# Tuning an antibody Fv against a Nostoc MpsC domain

Our target was the Na+-translocating membrane potential-generating system MpsC domain-containing protein from Nostoc.

Target sequence: MIQPTLGQLETEISDQVKNLYNQRLGQPPSQIICHFFDNEIVISLENSVTPVEETLLQGGYDNLAEQVRLYLDKLIKPQLKKIIEEIVGKPVLDLMTNTNLATGRTGIIVVLKSII

Starting Fv, numbered sequentially along each chain: VH: EVQLQQSGPELVQPGASVKISCKTSGYTFTDDSLHWVKQSHGKSLEWIGGIDPEIGYTSYKQSFKDKATLTVDKSSSTAYMELNSLTSEDSAVYYCATTFAGYWGQGTLVTVSA VL: DILLTQSPAILSVSPGERVSFSCRASQSSFAANHWFQQRINGSPRLLIEYDTELASGIPSRFSGSGSGTDFTLTINSVESEDIADYYCQQFILFRYTFGSGTKLEIK

A model of the two together, with the target as the first chain:
């Protein structure tokens, strides 16, 4: 088994996450940082807020923008889990996301099934 | 119960193409990915490629990139593999299989006769 | 690409004996190892997933072990229905890789 390096896995996760956000939200993040920490993966996205959400924020409709983001994150979560499982070849036990609409950053923490 | 039902045997001439189907049931089609595997008579299993039906991503073994094309039809929960420019070396049984759940189709025999 | 080497190509044992199948990866890996059984004229059947986990409906006489580059499938008391080819397999980066296979024969 020629094992891909963790760097190859991180690069593929970043590429597929970018593609997924583009396909589903029409907003590819401008930068993605992905790192493994033991059985966890930390993914940071820059510029992940959609133009519609930005317009709502500028108009003072912060609560509505937050609701839009809540449902967008719910829609993406299962697909994100599946893509990561197919890249790392291991079950994802948990996937947590949060987006700061004011800064346009999304944080993702992935917990993998323990493999030592 | 999960089933992967493949299309029946094909007898084809060299240079032709064949399209094999894999109809799934008993699970949500987009919850798993599908892979295709070649087994020549008396030989080991050889991976051809895979497809994620939710996002449409495909991956191929390098030797099959110009030989095989994978597609899906979500509305019928069916995956397809098309093999082109057939030669006698393409005569084999071809399987579809789910990636994580571990289910396999019954296999499709393709015979390329000169 | 990933190379999984299984040895020996043929194992010949008597009923009730303990048998072990060897699978060696060319390099140490992050990928999990899986084992499949294929009886004559049958489709492959998942036995062990993620190195050590017994698949649903598989008898407890089957077990998986190993890590790094060396993985082992064990049948602790071989039965006649276990006559089959056995494959190790890994998947990572959307790709499957199969071992060369080991045929189990019963004396």
């Amino acid at each position: 088994m020629i094992q891909p390096t963790l760097g190859q896995l991180e690069t593929e996760i970043s590429d597929q996450v970018k593609n997924l956000y583009n396909q589903r939200l029409g907003q590819p993040p401008s930068q993605i940082i992905c790192h493994f920490f033991d059985n966890e993966i930390v993914i940071s996205l820059e510029n992940s807020v959609t133009p519609v959400e930005e317009t709502l924020l500028q108009g003072g409709y912060d609560n509505l923008a937050e609701q839009v983001r809540l449902y967008l994150d719910k829609l993406i979560k299962p697909q994100l889990k599946k893509i990561i499982e197919e890249i790392v070849g291991k079950p994802v036990l948990d996937l947590m996301t949060n987006t700061n609409l004011a800064t346009g950053r999304t944080g993702i923490i992935v917990v993998l099934k323990s493999i030592i | 119960e999960v089933q992967l039902q493949q299309s029946g045997p094909e007898l084809v001439q060299p240079g032709a193409s064949v399209k094999i189907s894999c109809k799934t049931s008993g699970y949500t089609f987009t919850d798993d990915s599908l892979h295709w595997v070649k087994q020549s008579h008396g030989k080991s299993l050889e991976w051809i490629g895979g497809i994620d039906p939710e996002i449409g991503y495909t991956s191929y073994k390098q030797s099959f990139k110009d030989k095989a094309t994978l597609t899906v039809d979500k509305s019928s929960s069916t995956a397809y593999m098309e093999l082109n420019s057939l030669t006698s070396e393409d005569s084999a049984v071809y399987y579809c299989a789910t990636t994580f759940a571990g289910y396999w189709g019954q296999g499709t025999l393709v015979t390329v006769s000169a | 690409d990933i190379l999984l080497t299984q040895s020996p190509a043929i194992l010949s044992v008597s009923p009730g004996e303990r048998v072990s199948f060897s699978c060696r990866a060319s390099q140490s890996s992050f990928a999990a190892n899986h084992w499949f059984q294929q009886r004559i004229n049958g489709s492959p059947r998942l036995l062990i997933e993620y190195d050590t986990e017994l698949a649903s409906g598989i008898p407890s006489r089957f077990s998986g072990s190993g890590s790094g580059t060396d993985f082992t499938l064990t049948i602790n008391s071989v039965e006649s229905e276990d006559i089959a080819d056995y494959y190790c397999q890994q998947f990572i980066l959307f790709r499957y890789t199969f071992g060369s296979g080991t045929k189990l024969e019963i004396k």

Every structure and binding effect here was computed, and none was measured in a laboratory.

## Trial 1: VL F30I and F91M

We began with F30I in CDR-L1 and F91M in CDR-L3, and predicted binding was weaker. VL F30 had lain across a largely hydrophobic target patch. Isoleucine reached V88 there but lost L6, L112 and the backbone hydrogen bond to K90, while VL M91 shifted from target G89 to E86. Either change could have been responsible, and the starting design remained the reference.

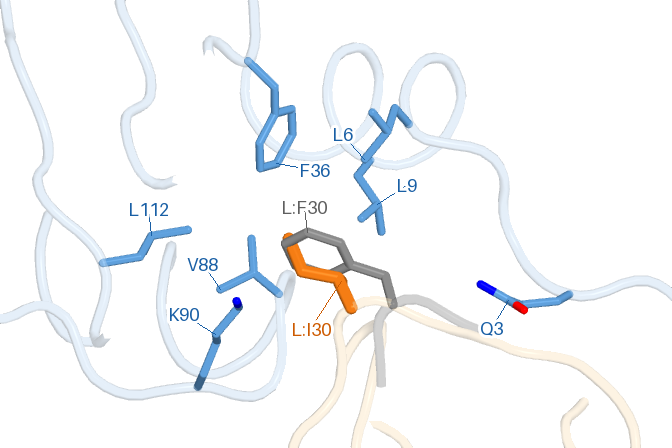
VL F30I is shown near target L6, L9 and K90, with the old side chain gray, the new one orange and target residues blue. Throughout, dashed lines are the polar contacts of just the one model drawn; the description keeps to bonds found in a majority of the models.

## Trial 2: VL A31P

Next came A31P in CDR-L1, which left predicted binding about the same. Alanine had only grazed target K90, and proline settled against target G89. The loop apparently tolerated the rigid ring without profiting from it, so the reference stood.

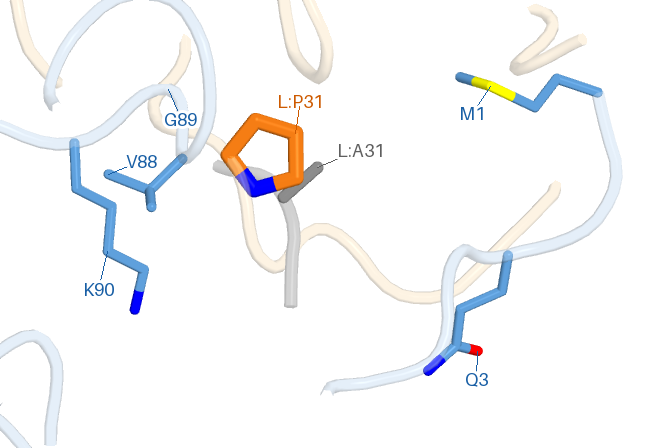
VL A31P is shown with target V88, G89 and K90.

## Trial 3: VH D52F

With D52F in CDR-H2, predicted binding was stronger. Why give up a salt bridge? The aspartate had paired with target K82, but it also sat near the like charge of target E86. Phenylalanine packed against target Q79, K82 and I83, and VH H35 gained a hydrogen bond to target E86. Relieving repulsion and adding packing probably outweighed the lost bridge. This became the reference.

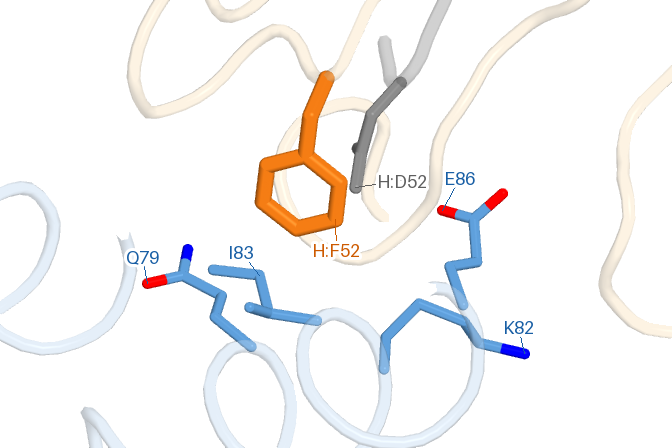
VH D52F is shown with target Q79, K82, I83 and E86.

## Trial 4: VL A32S, Y50H, E53S and I92V

Together, A32S, Y50H, E53S and I92V, spread over the VL loops, were expected to hurt. VL S32 and H50 preserved the contacts with target G89 and P91. But VL S53 gave up the salt bridge to target K113, and the shorter VL V92 no longer reached target L9. Those losses were plausible causes, and we kept the reference.

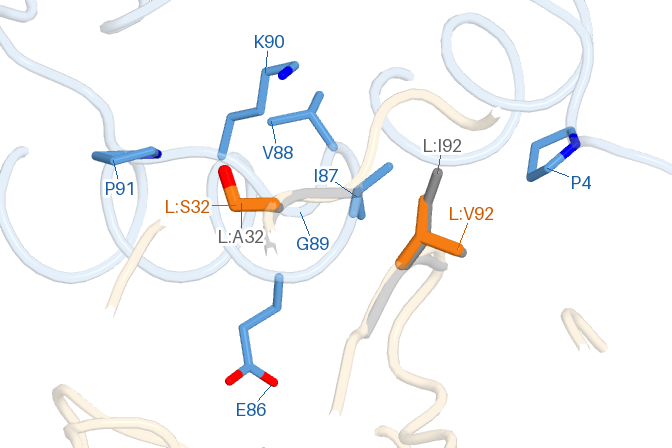
VL I92V and A32S are shown with target P4, V88 and G89.

## Trial 5: VH E54A and VL F30I

Pairing VH E54A in CDR-H2 with VL F30I made little difference to predicted binding. Alanine surrendered a salt bridge to target R24 and a hydrogen bond to target Q79, while isoleucine traded target L6 and K90 for V88. Elsewhere, VH D32 gained a bridge to target K82, perhaps compensating. The reference stayed, and F30I alone now looked an uncertain explanation for the first trial.

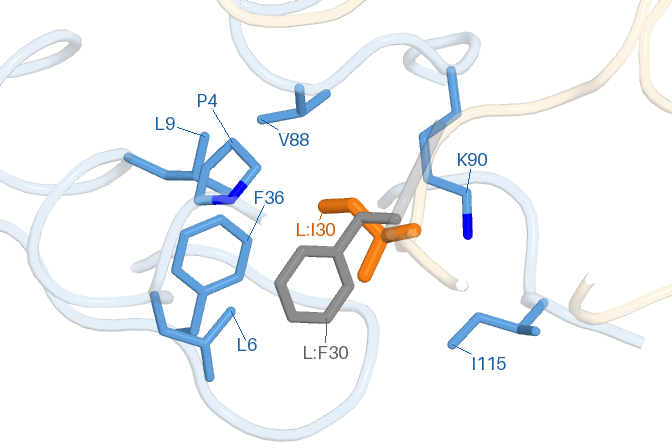
VL F30I is shown with target L6, L9, V88 and K90.

## Trial 6: VL L93R

Predicted binding was essentially unchanged by L93R in CDR-L3. Arginine's long stem preserved the packing on target P4, L9 and E12, and the backbone still bonded to target E86 and I87. A salt bridge to target E12 appeared, but VH Y57 lost its hydrogen bond to that same residue. The exchange may have evened out, and it was not carried forward.

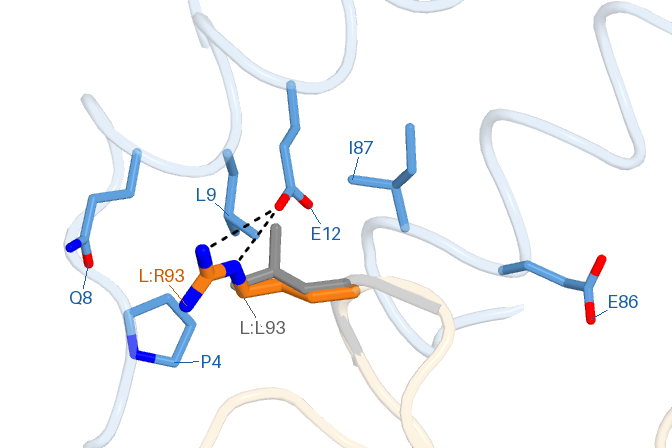
VL L93R is shown with target P4, L9 and E12.

## Trial 7: VH F100Y and VL F91T, I92L and Y96W

In the CDR3 loops, VH F100Y with VL F91T, I92L and Y96W was expected neither to help nor to hurt. VH position 100 had little contact before or after. VL T91 lost target G89, VL L92 lost target L9, and VL W96 lost the hydrogen bond to target E86. The contacts did not explain this tolerance. The reference was retained.

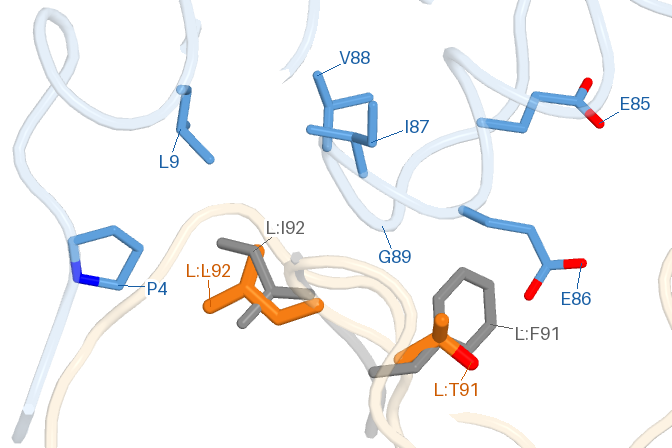
VL I92L and F91T are shown with target P4, L9, E86 and G89.

## Trial 8: VH S33D and T99Q, VL S29M and F94I

Combining VH S33D and T99Q with VL S29M and F94I made predicted binding much weaker. In CDR-H1, VH S33 had hydrogen-bonded to target E86, and aspartate put a negative charge there instead, a likely penalty. VH Q99 lost steady contact and VL I94 lost target I83, although VL M29 gained packing on target Q3. We set the group aside.

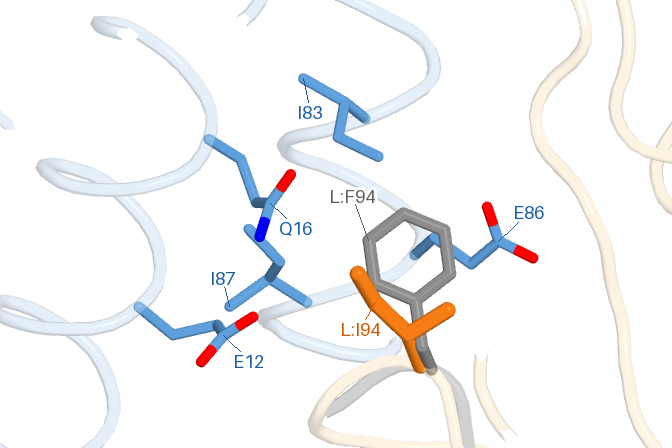
VL F94I is shown with target I83, E86 and I87.

## Trial 9: VH I55F and VL S28F, F91S and L93T

VH I55F, together with VL S28F, F91S and L93T, was expected to hurt considerably. VH F55 extended its packing to target Q23 and I83, but VL F28 lost a backbone hydrogen bond to target Q3. In CDR-L3, VL S91 hardly reached the target, and VL T93 let go of target L9 and E12. Thinner packing along this loop may have dominated, and the reference held.

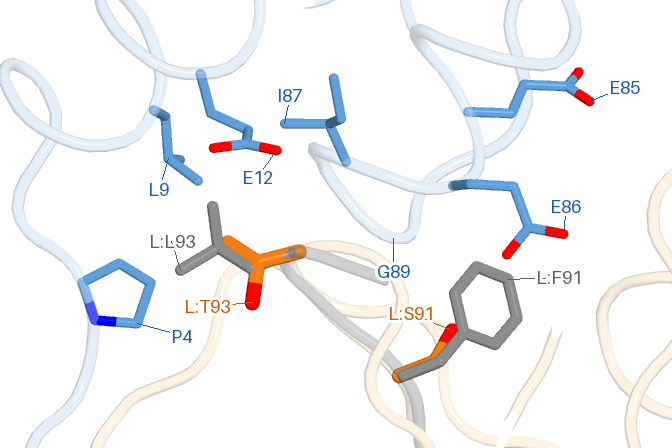
VL L93T and F91S are shown with target L9, E12, E86 and G89.

## Trial 10: VH S33E, H35D and E54R, VL F30Y

With VH S33E, H35D and E54R plus VL F30Y, predicted binding was far weaker. No reliable pose emerged, so we could only reason from the old contacts. VH S33 and H35 had both hydrogen-bonded to target E86, and acids there would probably repel it. Likewise, VH R54 could have repelled target R24. None of these changes was kept.

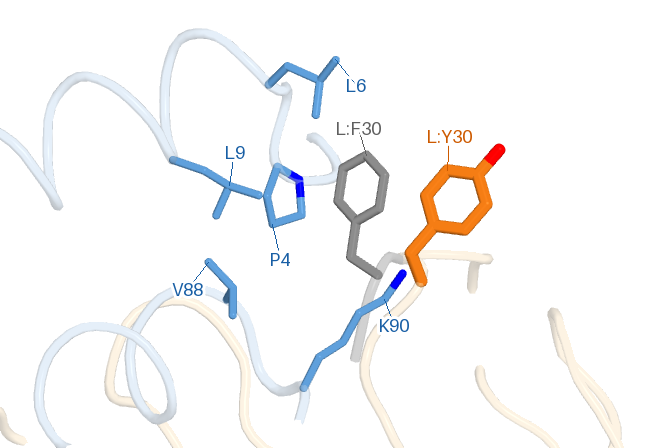
VL F30Y is shown near target L6, L9 and K90, with the variant laid onto the reference's pose.

## Trial 11: VH I55T and T99S

I55T in CDR-H2 and T99S in CDR-H3 were jointly expected to help. VH T55 kept its packing on target L20 while releasing N19. VH S99 exchanged packing on target E86 for a hydrogen bond to target K82, and neighboring VH F100 now packed on target E86. Smaller hydroxyl side chains may have fitted this polar surface better, though neither was tested alone. The pair entered the reference.

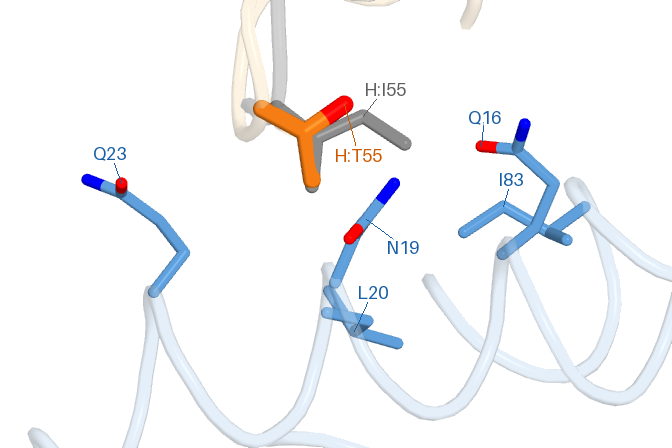
VH I55T is shown with target N19, L20 and Q23.

## Trial 12: VL F30I, F91L, L93F and Y96R

Predicted binding weakened when F30I in CDR-L1 joined F91L, L93F and Y96R in CDR-L3. VL L91 kept its contacts, VL F93 added target M1, and VL R96 formed a salt bridge with target E86. However, VL I30 retained only target V88 from a broad patch, and VH F100 came off target E86. The lost packing may have outweighed the new bridge, and the reference stood.

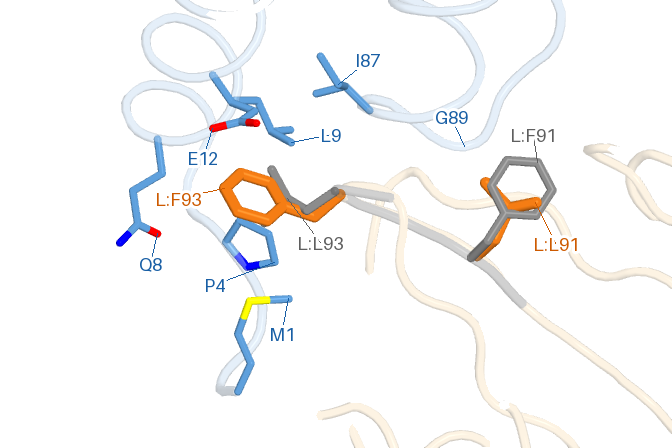
VL L93F and F91L are shown with target M1, P4, L9 and G89.

## Trial 13: VH Y57D

On its own, Y57D in CDR-H2 was expected to hurt. Tyrosine had packed on target Q16 and hydrogen-bonded to target E12. Aspartate engaged target N19 instead. A short acid was probably a poor substitute for a ring so near a glutamate, and tyrosine stayed.

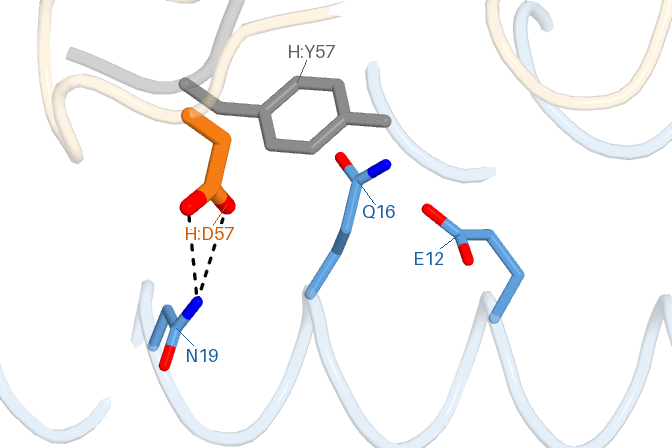
VH Y57D is shown with target E12, Q16 and N19.

## Trial 14: VL I92L

I92L in CDR-L3, this time alone, left predicted binding about level. Leucine kept target P4 and exchanged target L9 for V88. Either isomer seemed to suit this hydrophobic spot, and the reference kept isoleucine.

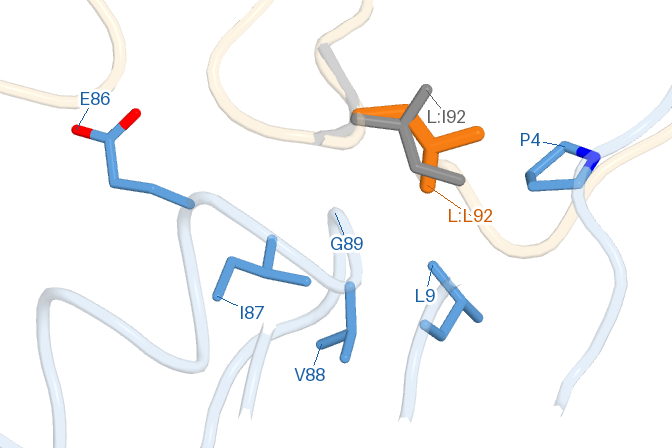
VL I92L is shown with target P4, L9 and V88.

## Trial 15: VH D32N and E54A, VL A31L and A32D

VH D32N and E54A, combined with VL A31L and A32D, gave stronger predicted binding. Look at the charges in the CDR1 loops. VH N32 removed an acid near target E86, while VL D32 replaced a backbone hydrogen bond to target G89 with a salt bridge to target K90. VH A54 retained only packing on target Q79, and VL L31 just brushed target Q3. Better charge matching was a plausible cause, although no change was isolated. All were carried into the new reference.

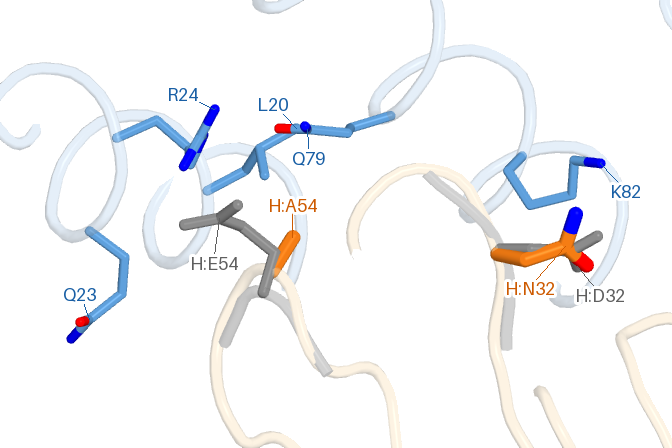
VH E54A and D32N are shown with target R24, Q79 and K82.

## Trial 16: VL F30M, Y50L, F94H and Y96I

F30M, Y50L, F94H and Y96I, across the VL loops, left predicted binding much weaker. VL M30 lost target Q3 and P4, VL L50 traded target K90 for K113, and VL I96 lost the hydrogen bond to target E86. VL H94 shifted from target I83 toward E12 and Q16. Replacing these aromatics together probably loosened the fit, and we kept the reference.

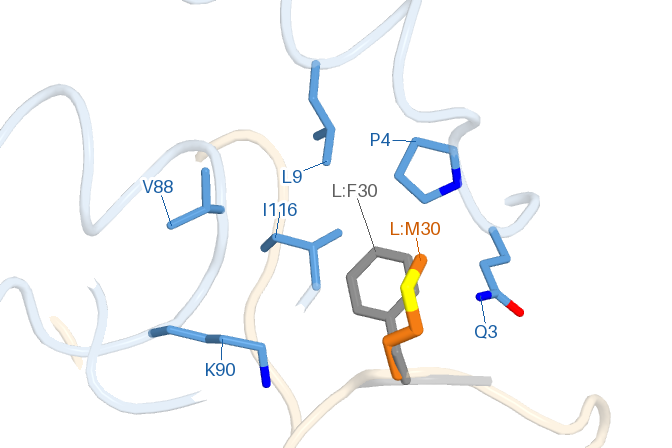
VL F30M is shown with target Q3, P4, K90 and I116.

## Trial 17: VH F100G and VL S29T, D32G and F91M

VH F100G with VL S29T, D32G and F91M was expected to hurt. Glycine in CDR-H3 gave up most of the packing on target K82, E85 and E86. VL G32 regained the backbone bond to target G89 but lost the bridge to target K90. VL T29 and M91 loosened their contacts with target Q3 and G89, respectively. The missing ring and bridge were reasonable suspects, and the reference remained.

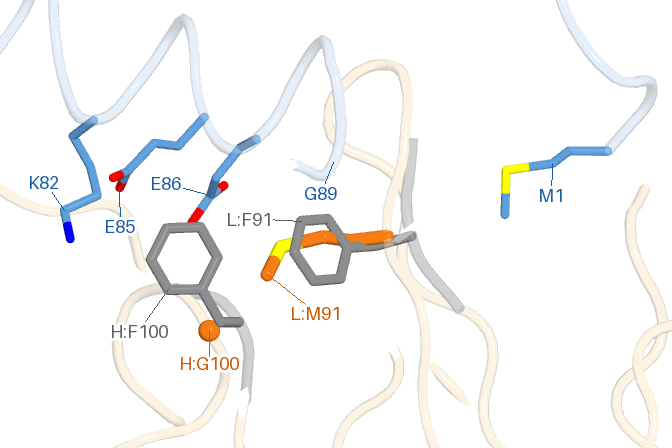
VL F91M and VH F100G are shown with target K82, E85, E86 and G89.

## What the predictions favored

The best design came from trial 15, with far stronger predicted binding than the start and a confidently modelled interface. It carried VH D32N, D52F, E54A, I55T and T99S, plus VL A31L and A32D.

Final design: VH: EVQLQQSGPELVQPGASVKISCKTSGYTFTDNSLHWVKQSHGKSLEWIGGIFPATGYTSYKQSFKDKATLTVDKSSSTAYMELNSLTSEDSAVYYCATSFAGYWGQGTLVTVSA VL: DILLTQSPAILSVSPGERVSFSCRASQSSFLDNHWFQQRINGSPRLLIEYDTELASGIPSRFSGSGSGTDFTLTINSVESEDIADYYCQQFILFRYTFGSGTKLEIK

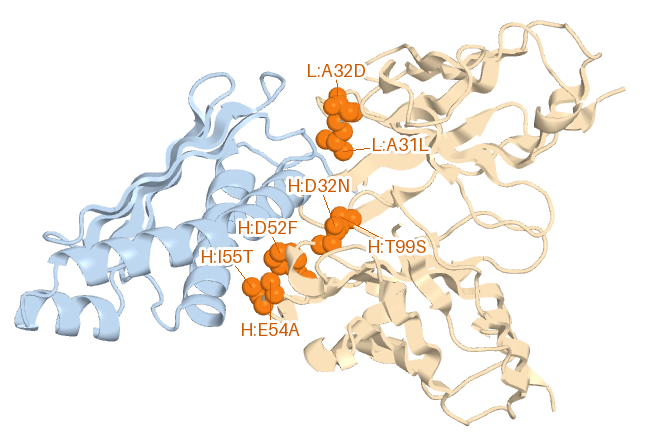
The final complex is shown with the target pale blue, the binder pale orange and side chains differing from the start as orange spheres.

So what did this target want? Above all, the predictions favored neutral partners around target E86: hydrogen bonds from VH S33, H35 and S99, and aromatic packing nearby from VH F52 and F100. VH D52F was the only gain traced to a single change. They also favored tyrosine over aspartate at VH 57, and a small hydroxyl side chain at VH 55 when paired with VH S99.

On the VL side, CDR-L3 anchored its backbone to target E86 and I87. The predictions favored isoleucine or leucine at VL 92 and enough length at VL 93 to cover target P4 and L9. Acids at VL 32 and 53 suited target K90 and K113, and keeping the rings at VL 30, 50 and 94 was the safer choice, though that evidence came from grouped changes.

The things to avoid, by these predictions, were acids beside target E86, thinned packing in CDR-L3 and the loss of several aromatics at once. A salt bridge seemed worth only as much as its surroundings allowed.